Mutations of a minibinder designed against yeast HCH1

The target is the Hsp90 co-chaperone HCH1 from Saccharomyces cerevisiae.

Target sequence: MVVLNPNNWHWVDKNTLPWSKDYLNGKLTSLSTVSSDGKSKIELTQVSSITGDSNVSQRKGKPICYFDLQLSMNVKVTNLDTNKDDEDDDGILADGKLEIPEFMHDESDIPILSQGFDAFDGLVRSEFVPKVVETLLKYQDDLIKEHSKDIQV

Starting binder sequence: NAYLFFLRAFRVLREEVARVGDPRVRRTLEFTERLASEDPEDTAAYMYMFARNVRHRLSRRDFERLVRIIEELVASQ

Backbone model:
Amino acid sequence: MVVLNPNNWHWVDKNTLPWSKDYLNGKLTSLSTVSSDGKSKIELTQVSSITGDSNVSQRKGKPICYFDLQLSMNVKVTNLDTNKDDEDDDGILADGKLEIPEFMHDESDIPILSQGFDAFDGLVRSEFVPKVVETLLKYQDDLIKEHSKDIQV
Amino acid sequence: NAYLFFLRAFRVLREEVARVGDPRVRRTLEFTERLASEDPEDTAAYMYMFARNVRHRLSRRDFERLVRIIEELVASQ
């Protein structure tokens, strides 16, 4: 059986996965936008899964981050049209998922798979996915800044 | 000399990673090699960092083999 805490192996680093789950949950679930035609709202309603590893260490005054994460997110498209006749309709036009099989440090290409949006898949991919990507691309710098404060000598 | 050890160590690690065949393990090795190339006196530390970062992508047997390879390299420098 291998050692469960490899940080005691040869050098000390920070396990940043718990912080990263809180960070990504907070940033991603705050994302919403109104479609360019003004008729729809697109919201990231839940981060259903974050798996993988994240850590920050220091070698000779240089911060080193590593992360290799997988994310699953629920996204909802709702109708903003005030002329709806169906008062029982909660306005949900689509309720689907965005899957990120590979989110890794030092990569700007983040593959995102979309499922369950049917007719609204094009809208989600053109008007919402870029905002998700923009948010994710800020994570690496924020991770380093937050966890390297004591090593900036 | 430390640079010659760095070159030999990462050649051996590339062969093992190629055998494993996992693209994420390969990309993690490439990242680690770039760091070690600028700091070859710490090659052993970078090899152990690599093993720690990929452990969840390896079977127990593959991880134990990787650690033994690293330990043999370190002992040989």
């Amino acid at each position: 059986m291998v050692v469960l805490n490899p940080n005691n192996w040869h050098w000390v680093d920070k396990n940043t996965l718990p912080w990263s789950k809180d960070y990504l949950n907070g940033k991603l679930t705050s994302l919403s936008t109104v479609s360019s035609d003004g008729k729809s709202k697109i919201e990231l309603t839940q981060v259903s899964s974050i798996t993988g590893d994240s850590n920050v260490s220091q070698r000779k005054g240089k911060p080193i981050c590593y992360f290799d994460l997988q994310l699953s997110m629920n996204v909802k498209v709702t109708n903003l049209d005030t002329n709806k006749d169906d008062e029982d309709d909660d306005g949900i036009l689509a309720d689907g998922k965005l899957e990120i099989p590979e989110f890794m440090h030092d990569e700007s290409d983040i593959p995102i798979l979309s499922q369950g949006f049917d007719a609204f898949d094009g809208l989600v991919r053109s008007e919402f996915v870029p905002k998700v990507v923009e948010t994710l691309l800020k994570y690496q710098d924020d991770l380093i800044k937050e966890h390297s404060k004591d090593i900036q000598v | 000399n430390a640079y010659l050890f760095f070159l030999r160590a990462f050649r051996v690690l590339r062969e093992e990673v190629a055998r494993v065949g996992d693209p994420r393990v390969r990309r993690t090795l490439e990242f680690t090699e770039r760091l070690a190339s600028e700091d070859p006196e710490d090659t052993a530390a970078y090899m152990y960092m690599f093993a720690r970062n990929v452990r969840h992508r390896l079977s127990r047997r593959d991880f134990e083999r990787l650690v033994r390879i690293i330990e043999e390299l370190v002992a040989s420098q």

All structures and effects described here come from computational prediction, and real binding may differ.

The first mutant of the binder has leucine in place of Arg27 (helix 2), valine in place of Phe63 and leucine in place of Glu64 (both helix 4). Originally, Arg27 forms a salt bridge with target Glu102, Glu64 grazes target Met1, and Phe63 has no stable partner. Predicted binding is essentially unchanged, so the starting design remains the running best. In a shifted pose, neither leucine engages HCH1, but Val63 rests against target Trp9, perhaps offsetting the lost bridge.

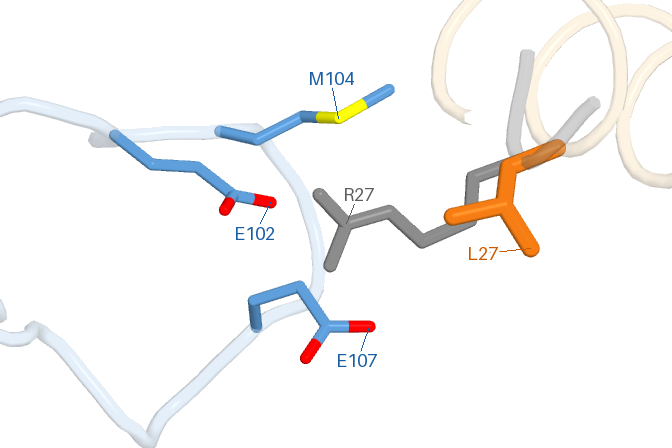
Leucine (orange) in place of Arg27 (gray), with target Glu102, Met104 and Glu107 (blue). These views use one predicted model apiece and draw its polar contacts as dashes; some don't hold up in repeat predictions, and the text doesn't count them.

The second mutant combines tyrosine in place of loop residue Asp39, lysine in place of Arg52 (helix 3) and tyrosine in place of the unengaged Phe63. Asp39 pairs with target Lys60, while Arg52 pairs with target Asp13 and hydrogen-bonds to target Asn55. Again, no appreciable change is predicted. Lys52 preserves the salt bridge and Tyr39 lies against target Arg59 and Lys60, which may compensate for the polar contacts lost.

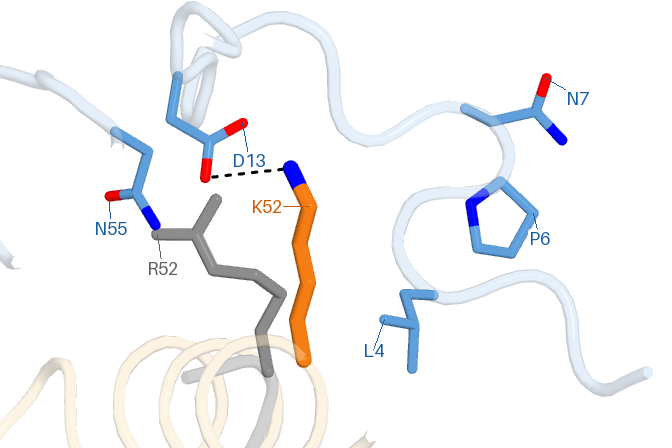
Lysine in place of Arg52, with target Leu4, Pro6, Asn7, Asp13 and Asn55.

Next come threonine in place of Phe31 (helix 2), asparagine in place of Ala45 and tyrosine in place of His56 (both helix 3). Phe31 touches target Ile64 and His105, Ala45 touches target Trp11, and His56 hydrogen-bonds to target Asp53. The combination is predicted to impair binding. Asn45 adds a hydrogen bond to target Trp9, but Thr31 loses Ile64 and Tyr56 only brushes Asp53. No single mutation can be blamed.

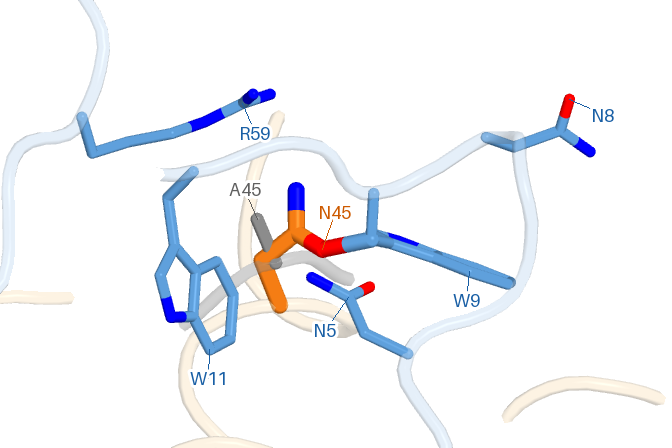
Asparagine in place of Ala45, with target Asn5, Asn8, Trp9, Trp11 and Arg59.

Valine in place of Met49 alters a helix 3 residue that sits against target Trp11. This mutation is predicted to impair binding. Valine still reaches the tryptophan, but binder Tyr46 leaves it, and binder Asn53 loses its hydrogen bond to target Asn55. A short, branched side chain may support these neighbors less well than flexible methionine.

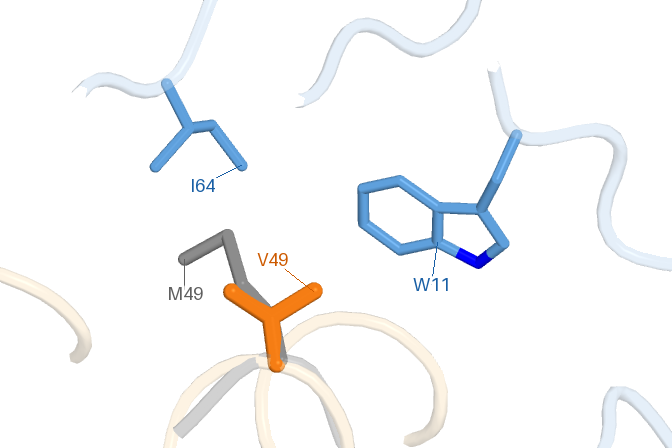
Valine in place of Met49, with target Trp11 and Ile64.

In helix 2, lysine in place of Arg24 changes a residue that forms salt bridges with target Asp68 and Glu102. Binding is expected to stay about the same. Lysine keeps both bridges, suggesting that either positive side chain serves here.

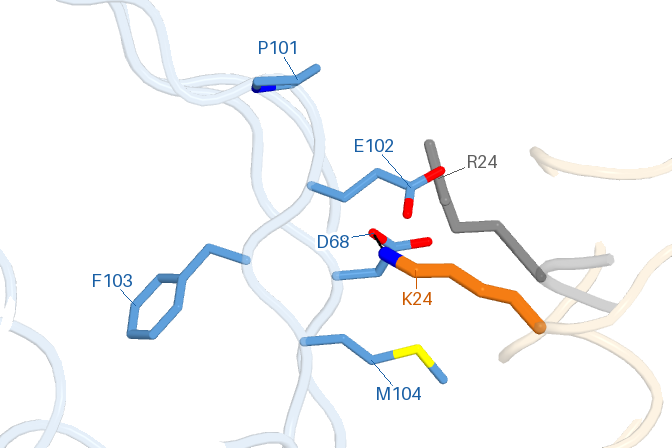
Lysine in place of Arg24, with target Asp68, Pro101, Glu102, Phe103 and Met104.

Glutamate in place of Phe31 removes the aromatic ring lying against target Ile64 and His105. The change is predicted to improve binding slightly, and this mutant becomes the running best. Glu31 only skims His105, but the binder shifts so that its Met49 reaches target Ile64 and its His56 hydrogen-bonds to the backbone of target Gly52. The benefit may come from this repositioning.

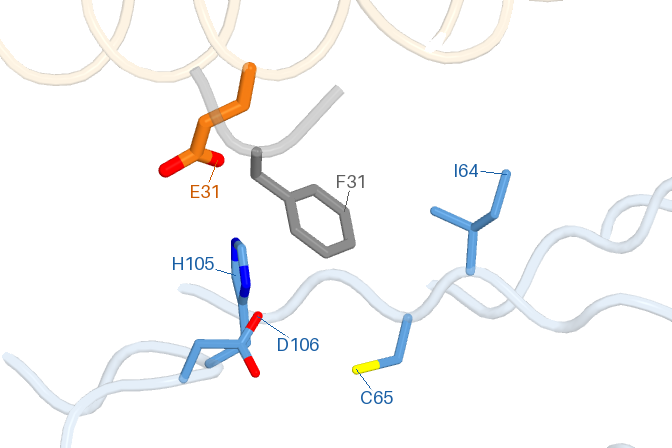
Glutamate in place of Phe31, with target Ile64, Cys65, His105 and Asp106.

On this background, methionine in place of Tyr48 alters a helix 3 contact with target Met1. The predicted effect is negligible, and the mutation is not kept. Met48 finds no lasting partner, so the tyrosine contact appears dispensable.

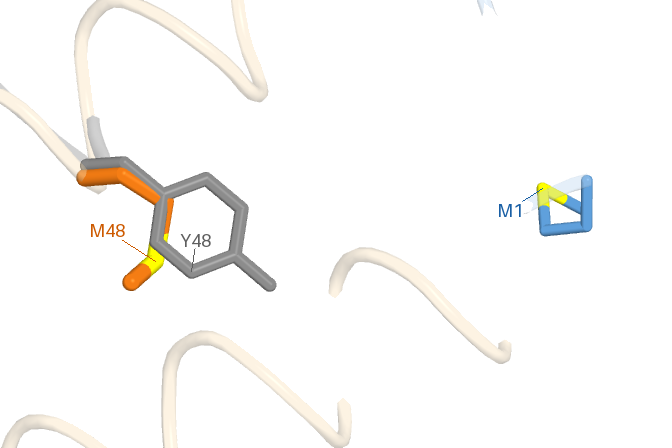
Methionine in place of Tyr48, with target Met1.

The next mutant has tyrosine in place of Asp42, a loop residue salt-bridged to target Arg59. It is predicted to impair binding. Tyr42 settles against target His10, the pose moves, and binder Asp39, which pairs with Arg59 in the running best, also lets go. Negative charge in this loop probably helps anchor the binder.

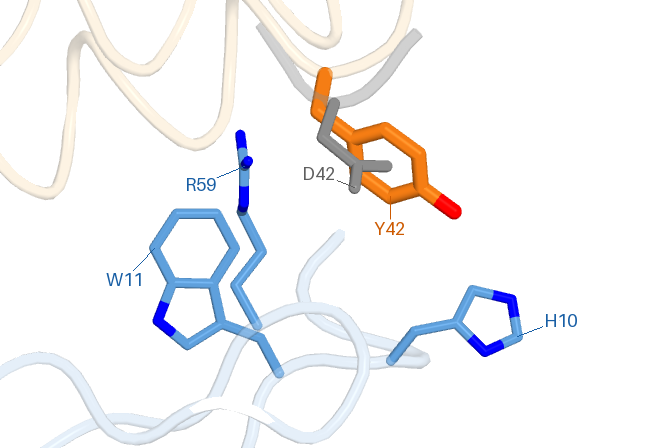
Tyrosine in place of Asp42, with target His10, Trp11 and Arg59.

Valine in place of Arg24, arginine in place of Tyr48 and phenylalanine in place of His56 are tested together. Arg24 pairs with target Glu102, Tyr48 touches target Met1, and His56 hydrogen-bonds to target Gly52 and Asp53. Impaired binding is predicted. In an altered pose, Val24 meets target Met104 and Arg48 meets target Trp9 and Trp11. Phe56 touches Asp53 without hydrogen bonding, a plausible but unisolated cause.

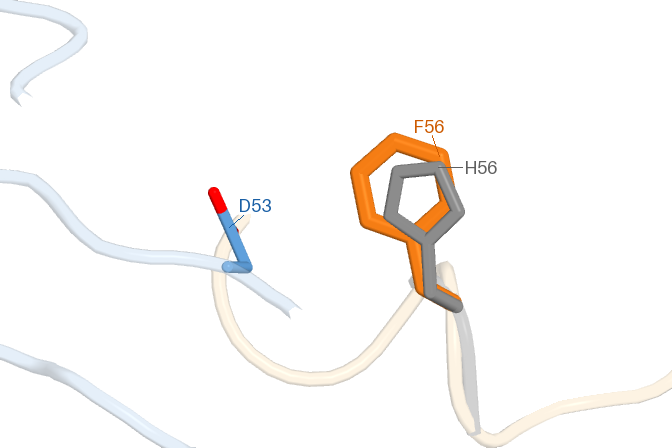
Phenylalanine in place of His56, with target Asp53 and the earlier binder superposed on the new pose.

Another mutant has valine in place of Arg24, serine in place of His56 and proline in place of Arg60 (helix 4). As before, Arg24 engages target Glu102 and His56 engages target Gly52 and Asp53, whereas Arg60 has no stable partner. Together these are predicted to improve binding greatly, and all three enter the running best. Ser56 fits against Gly52 and hydrogen-bonds to Asp53, Val24 makes only glancing contacts, and Pro60 makes no lasting ones. A small polar residue may suit position 56, but the contacts do not explain so large a gain or assign it to one mutation.

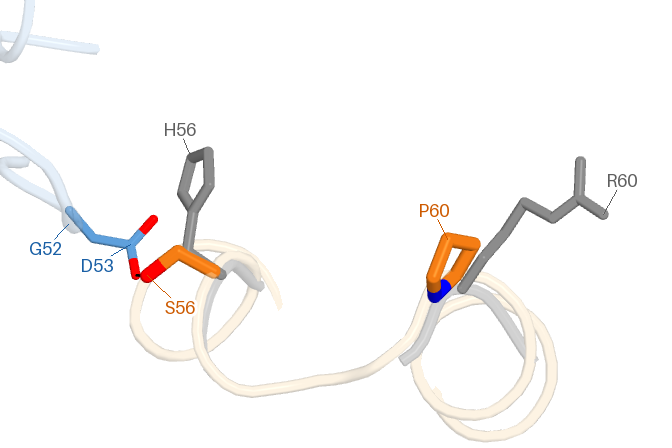
Serine in place of His56 and proline in place of Arg60, with target Gly52 and Asp53.

Alanine in place of Met47 shortens a helix 3 side chain with no persistent target contact. A slight improvement in binding is predicted, and the mutation is carried forward. The contacts are unchanged and offer no explanation, although alanine's preference for helices could contribute.

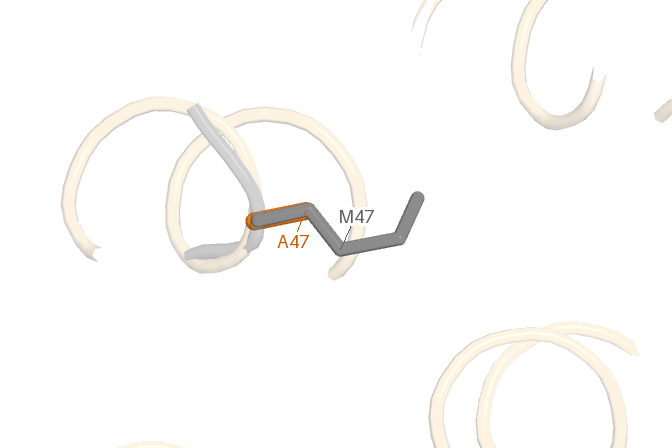
Alanine in place of Met47, with no target residue nearby.

Glutamate in place of Tyr3 changes a helix 1 position outside the interface. Predicted binding holds level, and the running best keeps its tyrosine. Glu3 also stays clear of HCH1, which probably accounts for the indifference.

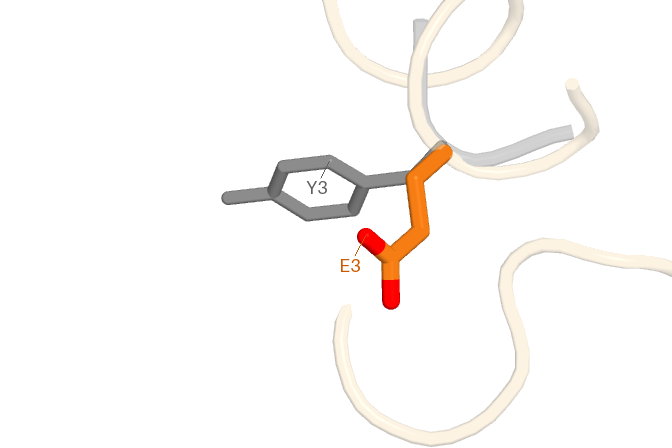
Glutamate in place of Tyr3, with no target residue nearby.

Lysine in place of Asp39 reverses the charge of a loop residue paired with target Arg59. This is predicted to impair binding severely. The binder can no longer be placed reliably, so its new contacts are unknown. Repulsion from target Arg59 and Lys60 is a reasonable inference, since uncharged tyrosine is tolerated here in the second mutant.

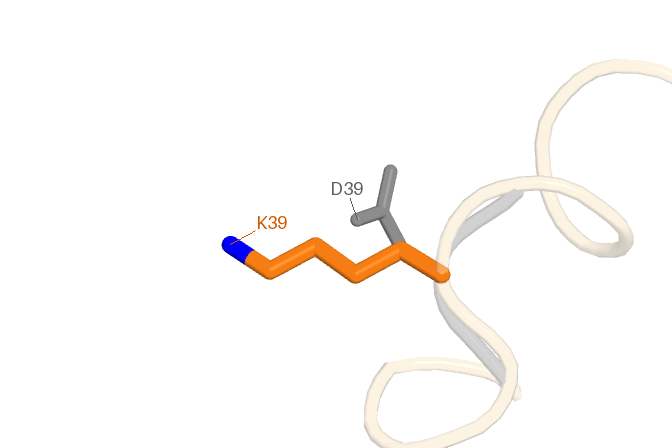
Lysine in place of Asp39, with the earlier binder superposed on the new pose and no target residue nearby.

The following mutant carries glutamate in place of Leu7, isoleucine in place of Val20 and tryptophan in place of Glu31. Leu7 and Val20, in helix 1, lack stable target contacts, and Glu31 grazes target His105. In the prediction, the set probably impairs binding. Trp31 lies against target Ile64, Tyr66 and His105, but the pose shifts and binder Met49 loses target Ser57 and Ile64. The bulky ring may compete with methionine, although the helix 1 mutations, still outside the interface, could also matter.

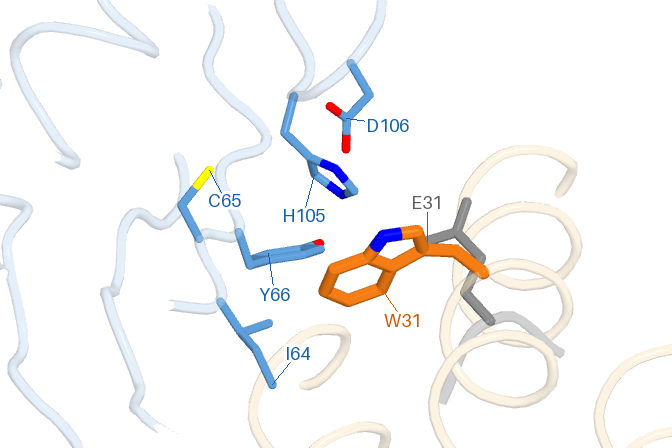
Tryptophan in place of Glu31, with target Ile64, Cys65, Tyr66, His105 and Asp106.

Lysine in place of Ser56 lengthens the residue that touches target Gly52 and hydrogen-bonds to target Asp53. A large impairment of binding is predicted. Lys56 gains a salt bridge to Asp53 but gives up the hydrogen bonds, and the displaced binder loses the contacts of Asp39 with target Arg59 and Ala45 with target Trp11. Close fit seems to matter more here than complementary charge.

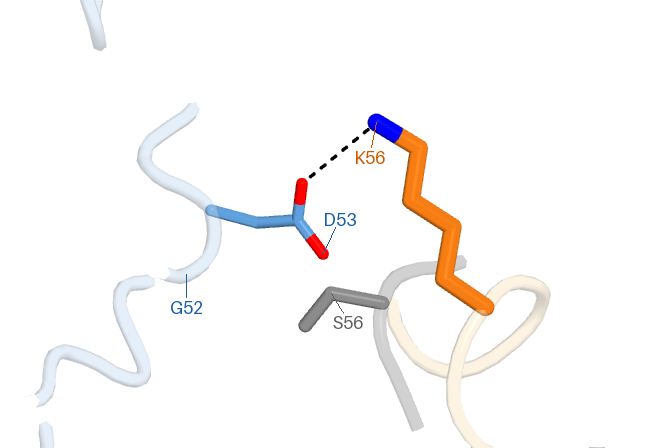
Lysine in place of Ser56, with target Gly52 and Asp53.

In helix 4, glutamate in place of Asp62, arginine in place of Phe63 and aspartate in place of Glu71 alter positions without lasting target contacts. They are predicted to improve binding slightly and are retained. None of the new residues engages HCH1, so the contacts leave the gain unexplained.

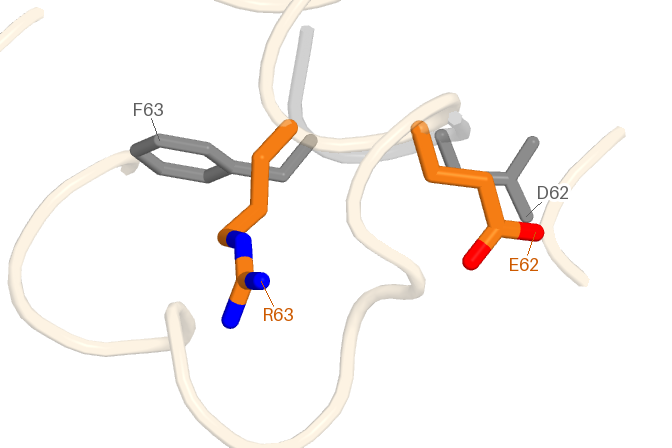
Glutamate in place of Asp62 and arginine in place of Phe63, with no target residue nearby.

This mutant is the best overall, with predicted binding far better than that of the starting design and a confidently modelled interface. Its new residues are Val24, Glu31, Ala47, Ser56, Pro60, Glu62, Arg63 and Asp71.

Final binder sequence: NAYLFFLRAFRVLREEVARVGDPVVRRTLEETERLASEDPEDTAAYAYMFARNVRSRLSPRERERLVRIIDELVASQ

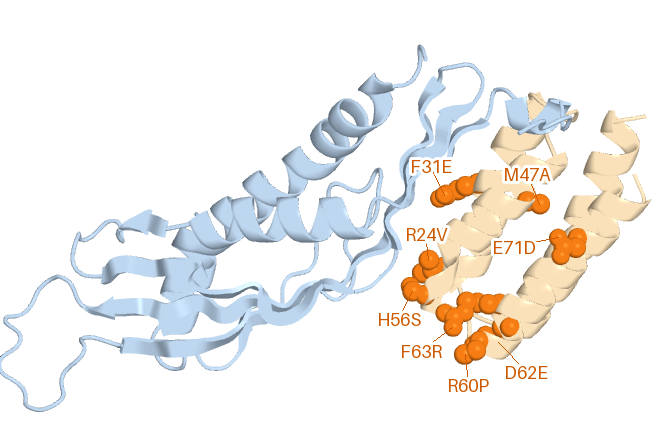
The final complex, with the target pale blue, the binder pale orange and the mutated side chains as orange spheres.

The predictions favor an interface built on binder helix 3 and the acidic loop before it. Hydrophobic Ala45, Tyr46 and Met49 cover target Trp11, with the flexible methionine also reaching target Ser57 and Ile64. Positively charged Arg52 and Arg57 pair with target Asp13 and Asp68, respectively, while polar Asn53 and Thr28 (helix 2) hydrogen-bond to target Asn55 and Tyr66. Position 56 appears best served by a compact hydrogen-bonding side chain facing target Gly52 and Asp53. In the loop, Asp39, Glu41 and Asp42 complement the basic patch of target Arg59 and Lys60. The predictions disfavor positive charge at binder position 39, tyrosine at 42, valine at 49 and lysine at 56. Less certainly, they also disfavor phenylalanine or tyrosine at 56 and large aromatic rings at 31.